Sequence changes in an 88-residue minibinder against a mycobacterial cytochrome

Target, a cytochrome from Mycobacteriaceae (possibly one domain of it): MNAEVDTVPRMLAARLPEPAEDDPAVIVLGERLHGILVALGVAPRDWLRIARRLEVPDTRTAAALGAYVDVLVAERCRCPGEDLVSDLVAFEVDGRGLTADELRLIVVGLLTS
Starting binder, 88 residues: MKKKKEKKFLKKAKIILEEFFDYFEKKGKKFIITKKDIDNILDFIKKYYADSDEDDIEDFLKEFAKKIAERQGDEEYIKAVDEFFDLL

Folding the sequences together gives this model.
């Protein structure tokens, strides 16, 4: 498990956008979170809601965040795109892909880091 | 080229920004948002919020204004931003 997730930083780095300090999204979200949301392929209309759930970490917001991530992962399983979630869905170790629970933990972990 | 379906959200965003500036001028606060910041946020809304409802645009503008106010390091600015958006 942990050895497999050690490649995630490299996969993330390949998808990070160029920083732009005057970008309204960077101003609102910060460089770290904006970069992660872009890399994951999260639709911009969802960015602020995710950011707010991250600021108020309780049982309800954690469940809502996990549910959002599960839907995003399922969508990319069905219809891969050019984003980190699609990369993670396709990722295999010894011919085994990541489970839905593992994918959720990785993506939520990136968002909360 | 038909960009003439003027998006109601862009018109709404411009109105909110005008009211925001007027509110801060009445309070005698320094203008803290530059023309470049305004152009950038309008371009951002045009690009990414075309399908969003007006509440999402207001929320984004509020958070943007709060972050700009934080650059001043003045808690009264941040409180004034909250008060303004509560009136909307």
């Amino acid at each position: 498990m942990n050895a497999e997730v050690d490649t995630v930083p490299r996969m993330l780095a390949a998808r990070l956008p160029e920083p732009a300090e005057d970008d309204p999204a960077v101003i609102v979200l910060g460089e770290r979170l904006h970069g992660i949301l872009v890399a994951l392929g999260v639709a911009p209309r969802d960015w602020l809601r995710i950011a707010r759930r991250l600021e108020v970490p309780d049982t309800r917001t954690a469940a809502a965040l996990g549910a959002y991530v599960d839907v995003l992962v399922a969508e990319r399983c069905r219809c891969p795109g050019e984003d980190l979630v699609s990369d993670l869905v396709a990722f295999e170790v010894d011919g085994r892909g990541l489970t839905a629970d593992e994918l959720r933990l990785i993506v939520v972990g990136l968002l909360t880091s | 080229m038909k960009k003439k379906k003027e998006k109601k959200f862009l018109k709404k965003a411009k109105i909110i920004l005008e009211e925001f500036f007027d509110y801060f001028e009445k309070k005698g606060k320094k203008f803290i948002i530059t023309k470049k910041d305004i152009d950038n946020i309008l371009d951002f809304i045009k690009k990414y919020y075309a399908d969003s409802d007006e509440d999402d645009i207001e929320d984004f503008l509020k958070e943007f204004a709060k972050k700009i106010a934080e650059r001043q390091g003045d808690e009264e600015y941040i409180k004034a931003v909250d008060e303004f958006f509560d009136l909307l």

The binder was modelled against a mostly helical patch of the target. Pro24, Ala25, Ile27 and Val28 formed an apolar strip, with the acidic Asp22 and Asp23 in the loop beside it. Pro44, Trp47 and Leu48 added more apolar surface, while Arg45, Arg49 and Arg52 brought positive charge.

The starting binder met this patch with its second and third helices. From helix 2, Lys36 formed a salt bridge with target Asp22; Asn40, Ile41 and Phe44 lay against Pro24, with Phe44 also reaching Ala25 and Trp47; and Tyr48 covered Pro44. From helix 3, Asp59 and Glu63 both paired with target Arg52, and Glu63 also touched Leu48. Phe60 and Phe64 sat on Pro24 and Val28, Phe64 also meeting Ile27, and Lys67 lay along Ile27 and Val28.

Neither structures nor outcomes were measured: both are computed, and no laboratory affinity data support them. Each round was compared with the parent sequence, meaning the best design so far, which was replaced only when a variant came out ahead.

1. The first round made the change F44W in helix 2 of the binder. Phe44 had rested on target Pro24, Ala25 and Trp47. The variant came out behind in the prediction, so the parent sequence was kept. The model gave no pose reliable enough for reading the new contacts. Tryptophan is bulkier than phenylalanine, and the likely reason is that the extra size was poorly accommodated here.

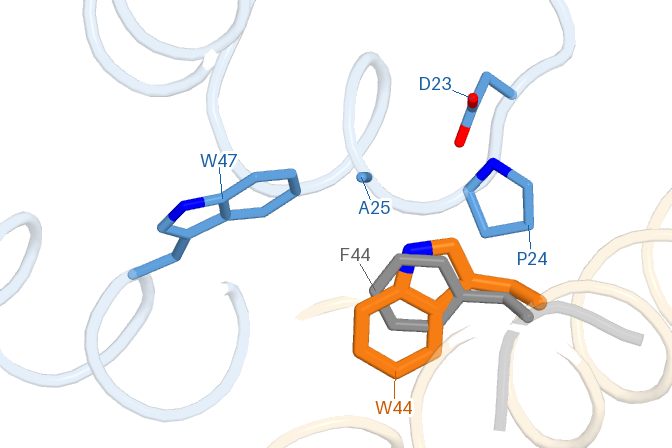
Close-up of F44W, with the old side chain in gray, the new one in orange and target residues Asp23, Pro24, Ala25 and Trp47 in blue. In every panel, a dashed line is a polar contact in that particular model; the discussion ignores those that don't recur across predictions.

2. Next came R71W, near the end of helix 3. Arg71 had only a marginal contact with target Ile27. The variant came out far behind in the prediction, and the parent sequence was unchanged. No trustworthy pose was available to show where Trp71 went. The change swapped a charged, flexible side chain for a large aromatic one, but the slight original contact does not explain so large a drop.

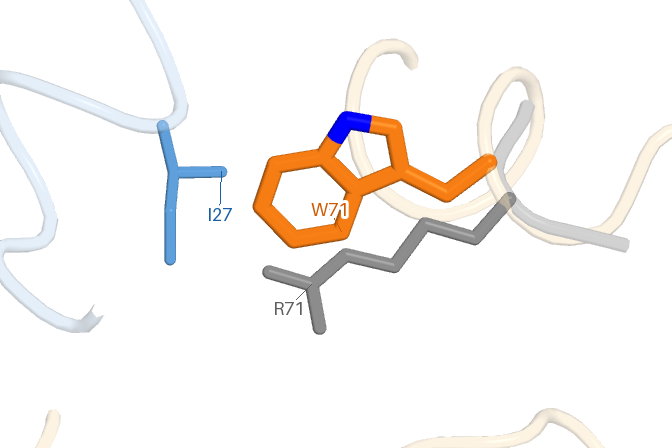
Close-up of R71W, with the variant laid onto the earlier design's pose, near target Ile27.

3. The third round tested F60Y in helix 3. Phe60 had sat against target Pro24 and Val28. In the prediction this variant fell far behind, and Phe60 stayed in the parent sequence. The new contacts could not be read with confidence. Tyrosine keeps the aromatic ring but adds a polar hydroxyl, which was probably unwelcome beside two apolar target residues.

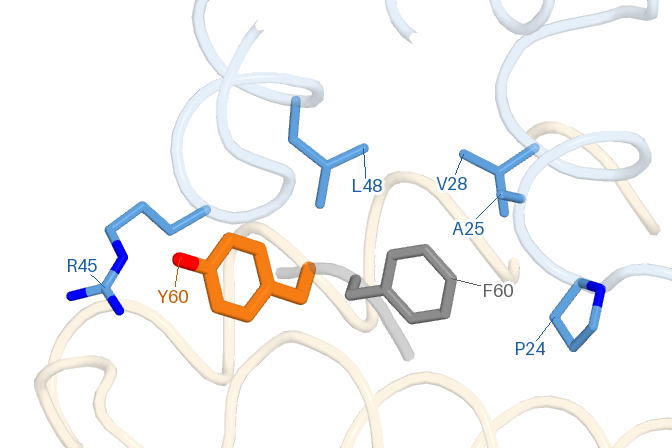
Close-up of F60Y, with target residues Pro24, Ala25, Val28, Arg45 and Leu48.

4. K67E reversed the charge at a helix 3 position. Lys67 had lain along target Ile27 and Val28, with no acidic partner among its contacts. The prediction placed the variant behind, and the parent sequence was retained. Its modelled interface was too uncertain to interpret. Glutamate is shorter than lysine as well as oppositely charged, so either the lost reach or the new negative charge may have counted against it.

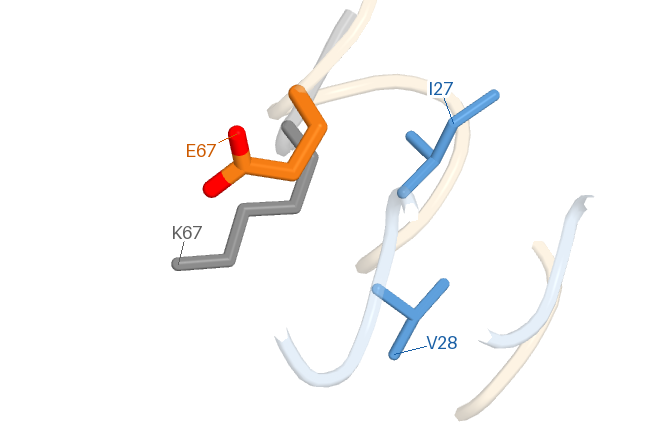
Close-up of K67E, with target residues Ile27 and Val28.

5. I41Q exchanged an apolar side chain in helix 2 for a polar one. Ile41 had lain against target Pro24. The variant came out far behind in the prediction and was not carried forward. Again, the model offered no dependable placement at the interface. Glutamine is of broadly similar size but polar, so the probable cost was losing an apolar partner for the proline.

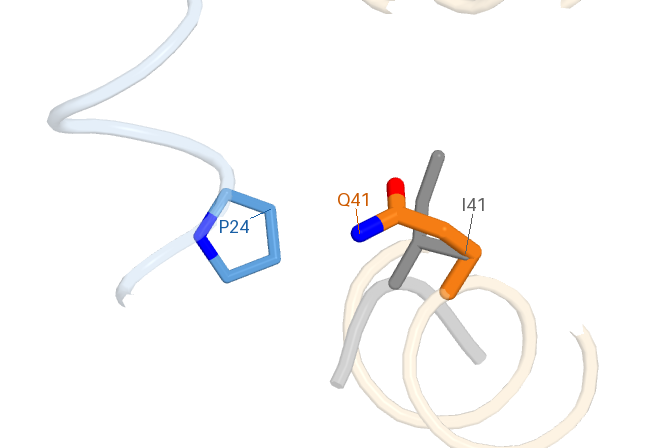
Close-up of I41Q, with target Pro24.

6. N40I, one residue earlier in helix 2, ran the opposite way, from polar to apolar. Asn40 had also touched target Pro24. This variant, too, came out far behind in the prediction, leaving the parent sequence in place. Its pose was not reliable enough to list contacts. The result suggests that the polar amide mattered at this position, although the recorded contact with a proline would not by itself have foretold that.

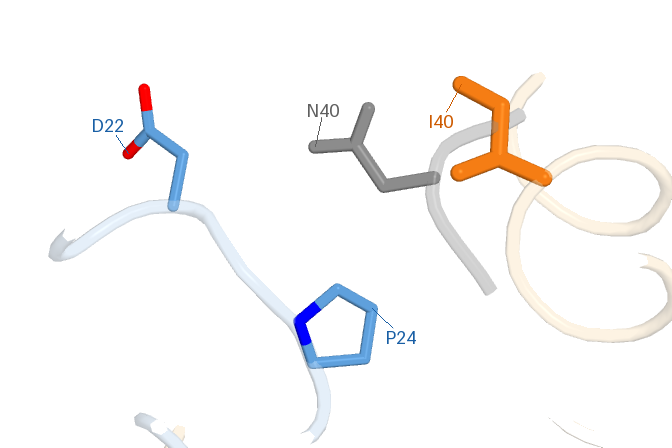
Close-up of N40I, with target residues Asp22 and Pro24.

7. F60I returned to the helix 3 position tried in round 3, where Phe60 covered target Pro24 and Val28. It came out far behind in the prediction, and phenylalanine was kept. No contacts could be assigned with confidence. Isoleucine is apolar but smaller and has no aromatic ring. Alongside the F60Y result, this suggests that the position favored a side chain both aromatic and free of polar groups.

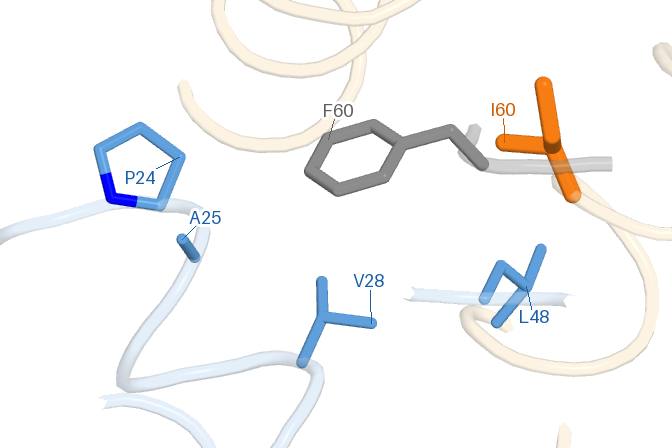
Close-up of F60I, with target residues Pro24, Ala25, Val28 and Leu48.

8. F44Y revisited the helix 2 position of round 1, where Phe44 met target Pro24, Ala25 and Trp47. This variant came out ahead in the prediction and became the new parent sequence. Tyr44 kept all three contacts. Tyrosine is close to phenylalanine in size and adds a hydroxyl, so the likely reading is that this spot tolerated some polarity better than the added bulk of tryptophan.

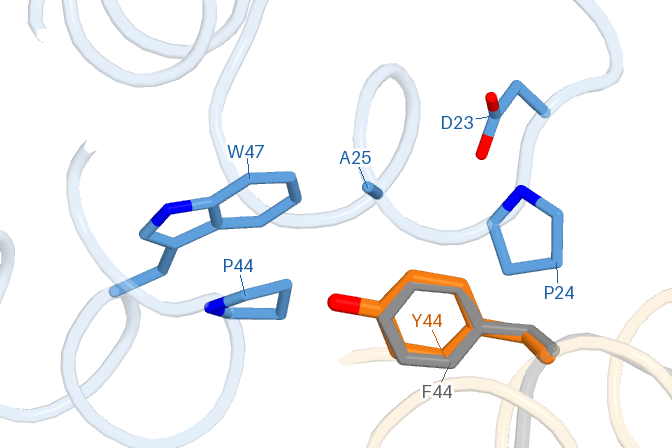
Close-up of F44Y, with target residues Asp23, Pro24, Ala25, Pro44 and Trp47.

9. This round joined two helix 2 changes, I41L + Y48N. Ile41 had touched target Pro24, and Tyr48 had covered target Pro44. Together they came out ahead in the prediction, and both entered the parent sequence. Leu41 still met Pro24 and Asn48 still met Pro44. Elsewhere, binder Asp56 gained a salt bridge with target Arg49, while Tyr44 lost its contact with Trp47. The new charge pairing may have helped, but the round cannot show which change deserved the credit.

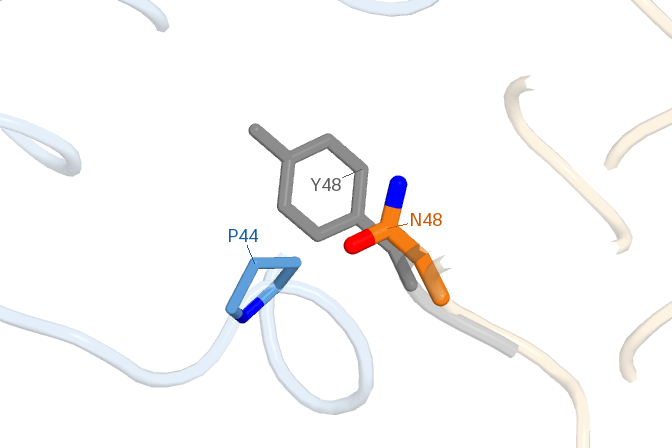
Close-up of Y48N, with target Pro44.

10. L41N put a polar side chain at the helix 2 position just altered, where Leu41 lay against target Pro24. The variant came out behind in the prediction, so Leu41 remained. Asn41 still touched Pro24, and binder Phe60 even picked up a contact with Ala25. The likely weakness was the character of the contact rather than its absence: as with I41Q, a polar group faced an apolar proline.

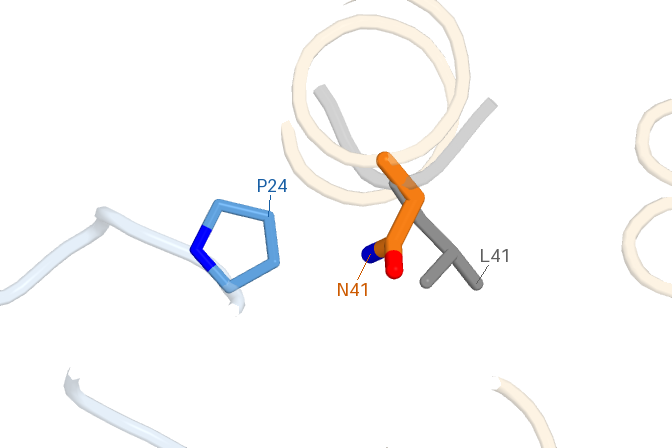
Close-up of L41N, with target Pro24.

11. E63L + F64Y altered two neighbors in helix 3. In the current parent sequence, Glu63 touched target Val28 and formed a salt bridge with Arg52, while Phe64 covered Pro24, Ile27 and Val28. The pair came out behind in the prediction and was dropped. Leu63 still touched Val28 but could no longer pair with Arg52, and Tyr64 kept all three of its contacts. The lost charge pairing is a plausible cause, though the effects of the two changes were not separated.

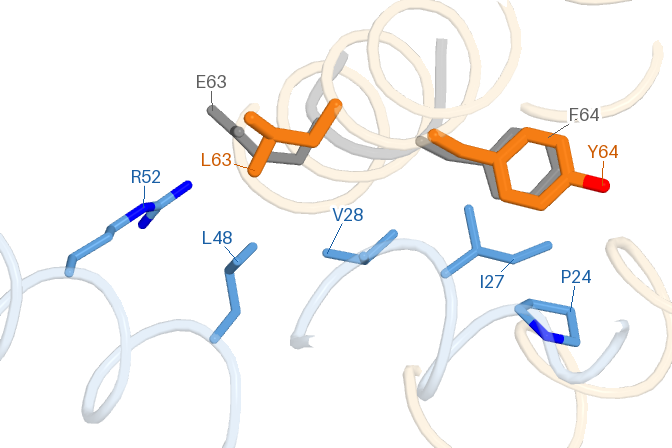
Close-up of E63L and F64Y, with target residues Pro24, Ile27, Val28, Leu48 and Arg52.

12. D86S lay in helix 4, near the end of the binder, where Asp86 had no steady contact with the target. The variant came out about level with the parent sequence in the prediction, which was therefore left as it was. Ser86 did not reach the target either. The salt bridge between binder Asp56 and target Arg49 disappeared from the model, yet the ranking scarcely moved, so that pairing alone did not appear decisive.

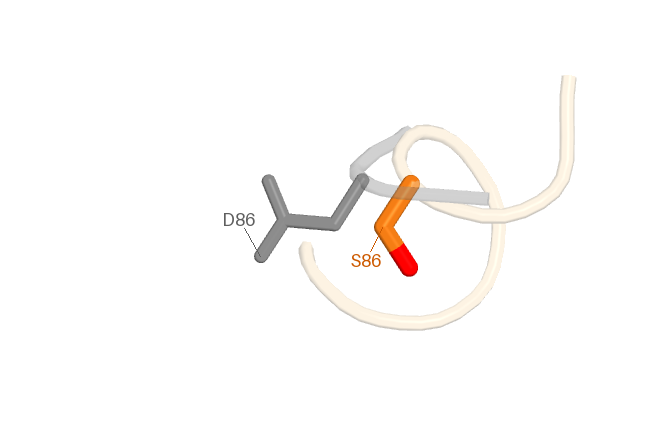
Close-up of D86S, with no target residue near enough to be drawn.

13. Y44W + S52Y combined a helix 2 change with one in the loop that follows. Tyr44 had touched target Pro24 and Ala25; Ser52 had only a marginal contact with Arg45. The pair came out behind in the prediction, and neither change was kept. Trp44 held its two contacts. Tyr52 met Pro44 and Arg45, and its side chain hydrogen-bonded to the backbone of Pro44. Binder Asp51 reached Pro44 and Phe60 reached Ala25, but Asn48 lost Pro44 and Asp56 lost its salt bridge with Arg49. The added bulk may have displaced useful contacts, though neither change can be blamed separately.

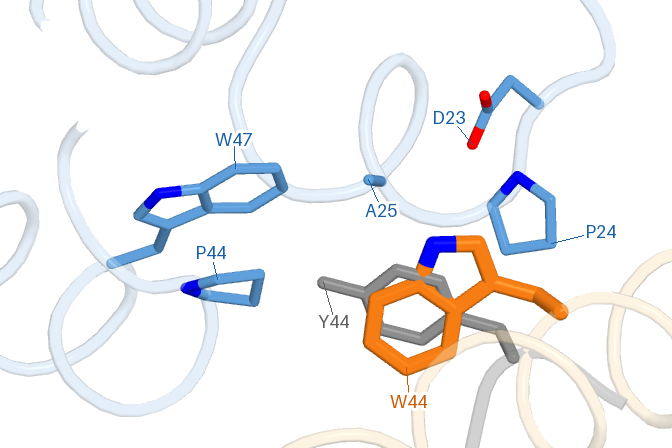
Close-up of Y44W, with target residues Asp23, Pro24, Ala25, Pro44 and Trp47.

14. Y77T was made in helix 4, where Tyr77 had no steady contact with the target. It came out ahead in the prediction, and Thr77 joined the parent sequence. The new residue made no steady target contact either. Threonine is smaller and lacks the aromatic ring, so any benefit presumably arose within the binder itself, but the interface contacts do not explain it.

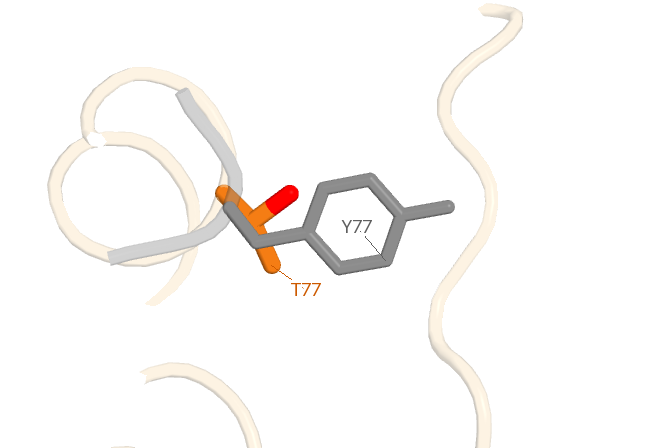
Close-up of Y77T, with no target residue near enough to be drawn.

15. Y49F removed a hydroxyl from a loop residue that had no steady contact with the target. In the prediction it finished about level, so the parent sequence kept Tyr49. Phe49 likewise made no steady contact. The small chemical difference, away from the main interface, fits the lack of any clear effect.

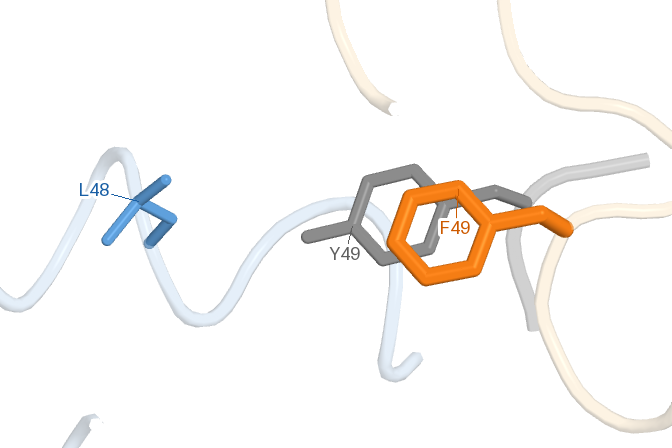
Close-up of Y49F, with target Leu48.

16. K67R returned to the helix 3 position of round 4, where Lys67 lay along target Ile27 and Val28. There was little to separate the variant from its parent sequence in the prediction, and lysine stayed. Arg67 kept both contacts, and its side chain added a hydrogen bond to the backbone of Val28; binder Glu63 also touched Val28. Both lysine and arginine are long and positively charged, which probably explains why they were interchangeable here when glutamate was not.

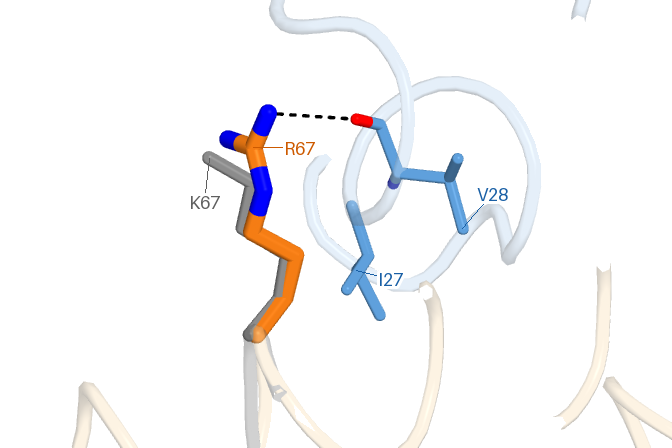
Close-up of K67R, with target residues Ile27 and Val28.

17. F64L changed a central helix 3 residue that had covered target Pro24, Ile27 and Val28. The variant came out far behind in the prediction, and Phe64 was retained. Leu64 still touched all three residues, and binder Arg71 gained Ile27. However, Lys36 lost its salt bridge with target Asp22, and Asn40 lost Pro24. Leucine is smaller and has no aromatic ring, so it probably filled the apolar strip less well even with the same neighbors.

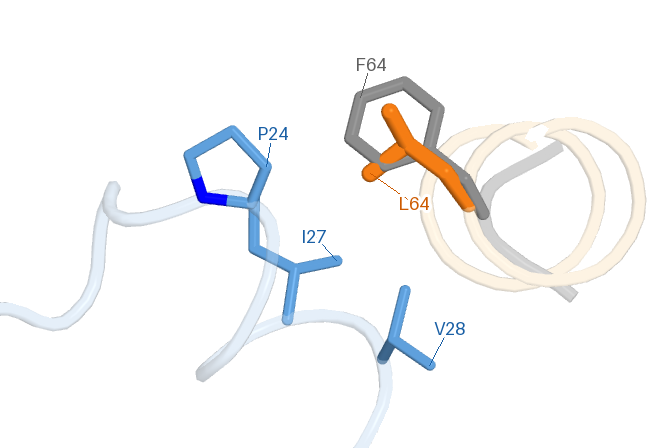
Close-up of F64L, with target residues Pro24, Ile27 and Val28.

18. I57V trimmed a helix 3 residue that had no steady contact with the target. It came out ahead in the prediction and was taken into the parent sequence. Val57 made no steady contact itself, but binder Asp53, in the nearby loop, gained a salt bridge with target Arg45. That pairing of opposite charges may have contributed, though how the loss of one carbon brought it about is not clear from the contacts.

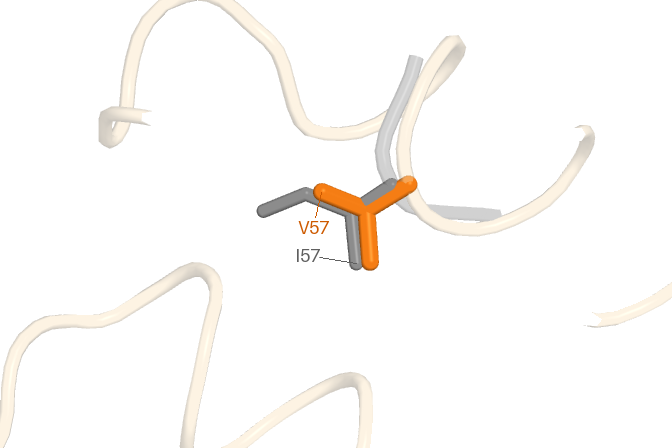
Close-up of I57V, with no target residue near enough to be drawn.

The best design overall was therefore the one from round 18, carrying F44Y, I41L, Y48N, Y77T and I57V. It came out far ahead of the starting binder in the prediction, with a confidently modelled interface.

Final binder: MKKKKEKKFLKKAKIILEEFFDYFEKKGKKFIITKKDIDNLLDYIKKNYADSDEDDVEDFLKEFAKKIAERQGDEETIKAVDEFFDLL

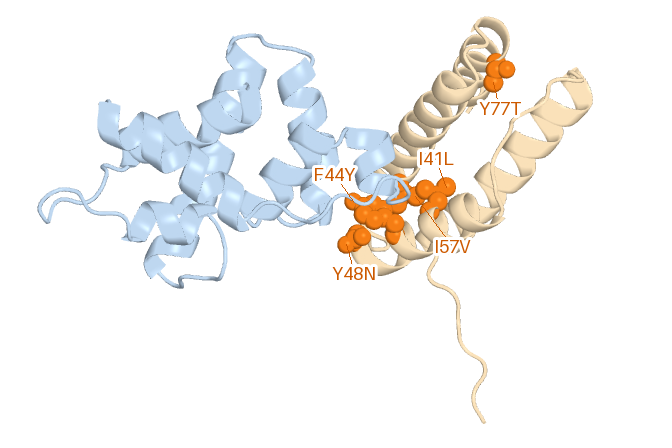
The whole final complex, with the target in pale blue, the binder in pale orange and the side chains that differ from the start as orange spheres.

What this target wants from a binder, as far as the predictions show, is an apolar core bordered by well-placed charge. The core faced target Pro24, Ile27 and Val28. Position 60 favored phenylalanine over both tyrosine and isoleucine, which argues for an aromatic ring without a polar group. Position 64 favored phenylalanine over leucine; tyrosine there was tried only alongside E63L, so its own effect remains open. Position 41 favored an apolar side chain, since glutamine and asparagine both fell behind. Leucine served well there, but it arrived together with Y48N and was never compared with isoleucine alone.

Around that core, the predictions favored more polar choices. Position 40 kept asparagine over isoleucine, and in the final model its side chain hydrogen-bonded to the backbone of target Asp22. Position 44 favored tyrosine over phenylalanine, while tryptophan fell behind alone and again in combination with S52Y. Position 67 favored a long, positive side chain, either lysine or arginine, over glutamate.

The target's arginines called for acidic partners. In the final model, Asp53 paired with Arg45, Asp56 with Arg49, and Asp59 and Glu63 with Arg52, while Lys36 answered target Asp22. These pairings are sensible to preserve, but their individual worth was not established: the Asp56 pairing vanished once without a clear penalty, and Glu63 was altered only together with Phe64.

The predictions advise against polar groups at positions 41 and 60, an apolar replacement at position 40, and tryptophan at positions 44 and 71. Residues away from the interface also deserve attention, since Y77T and I57V both came out ahead without touching the target themselves.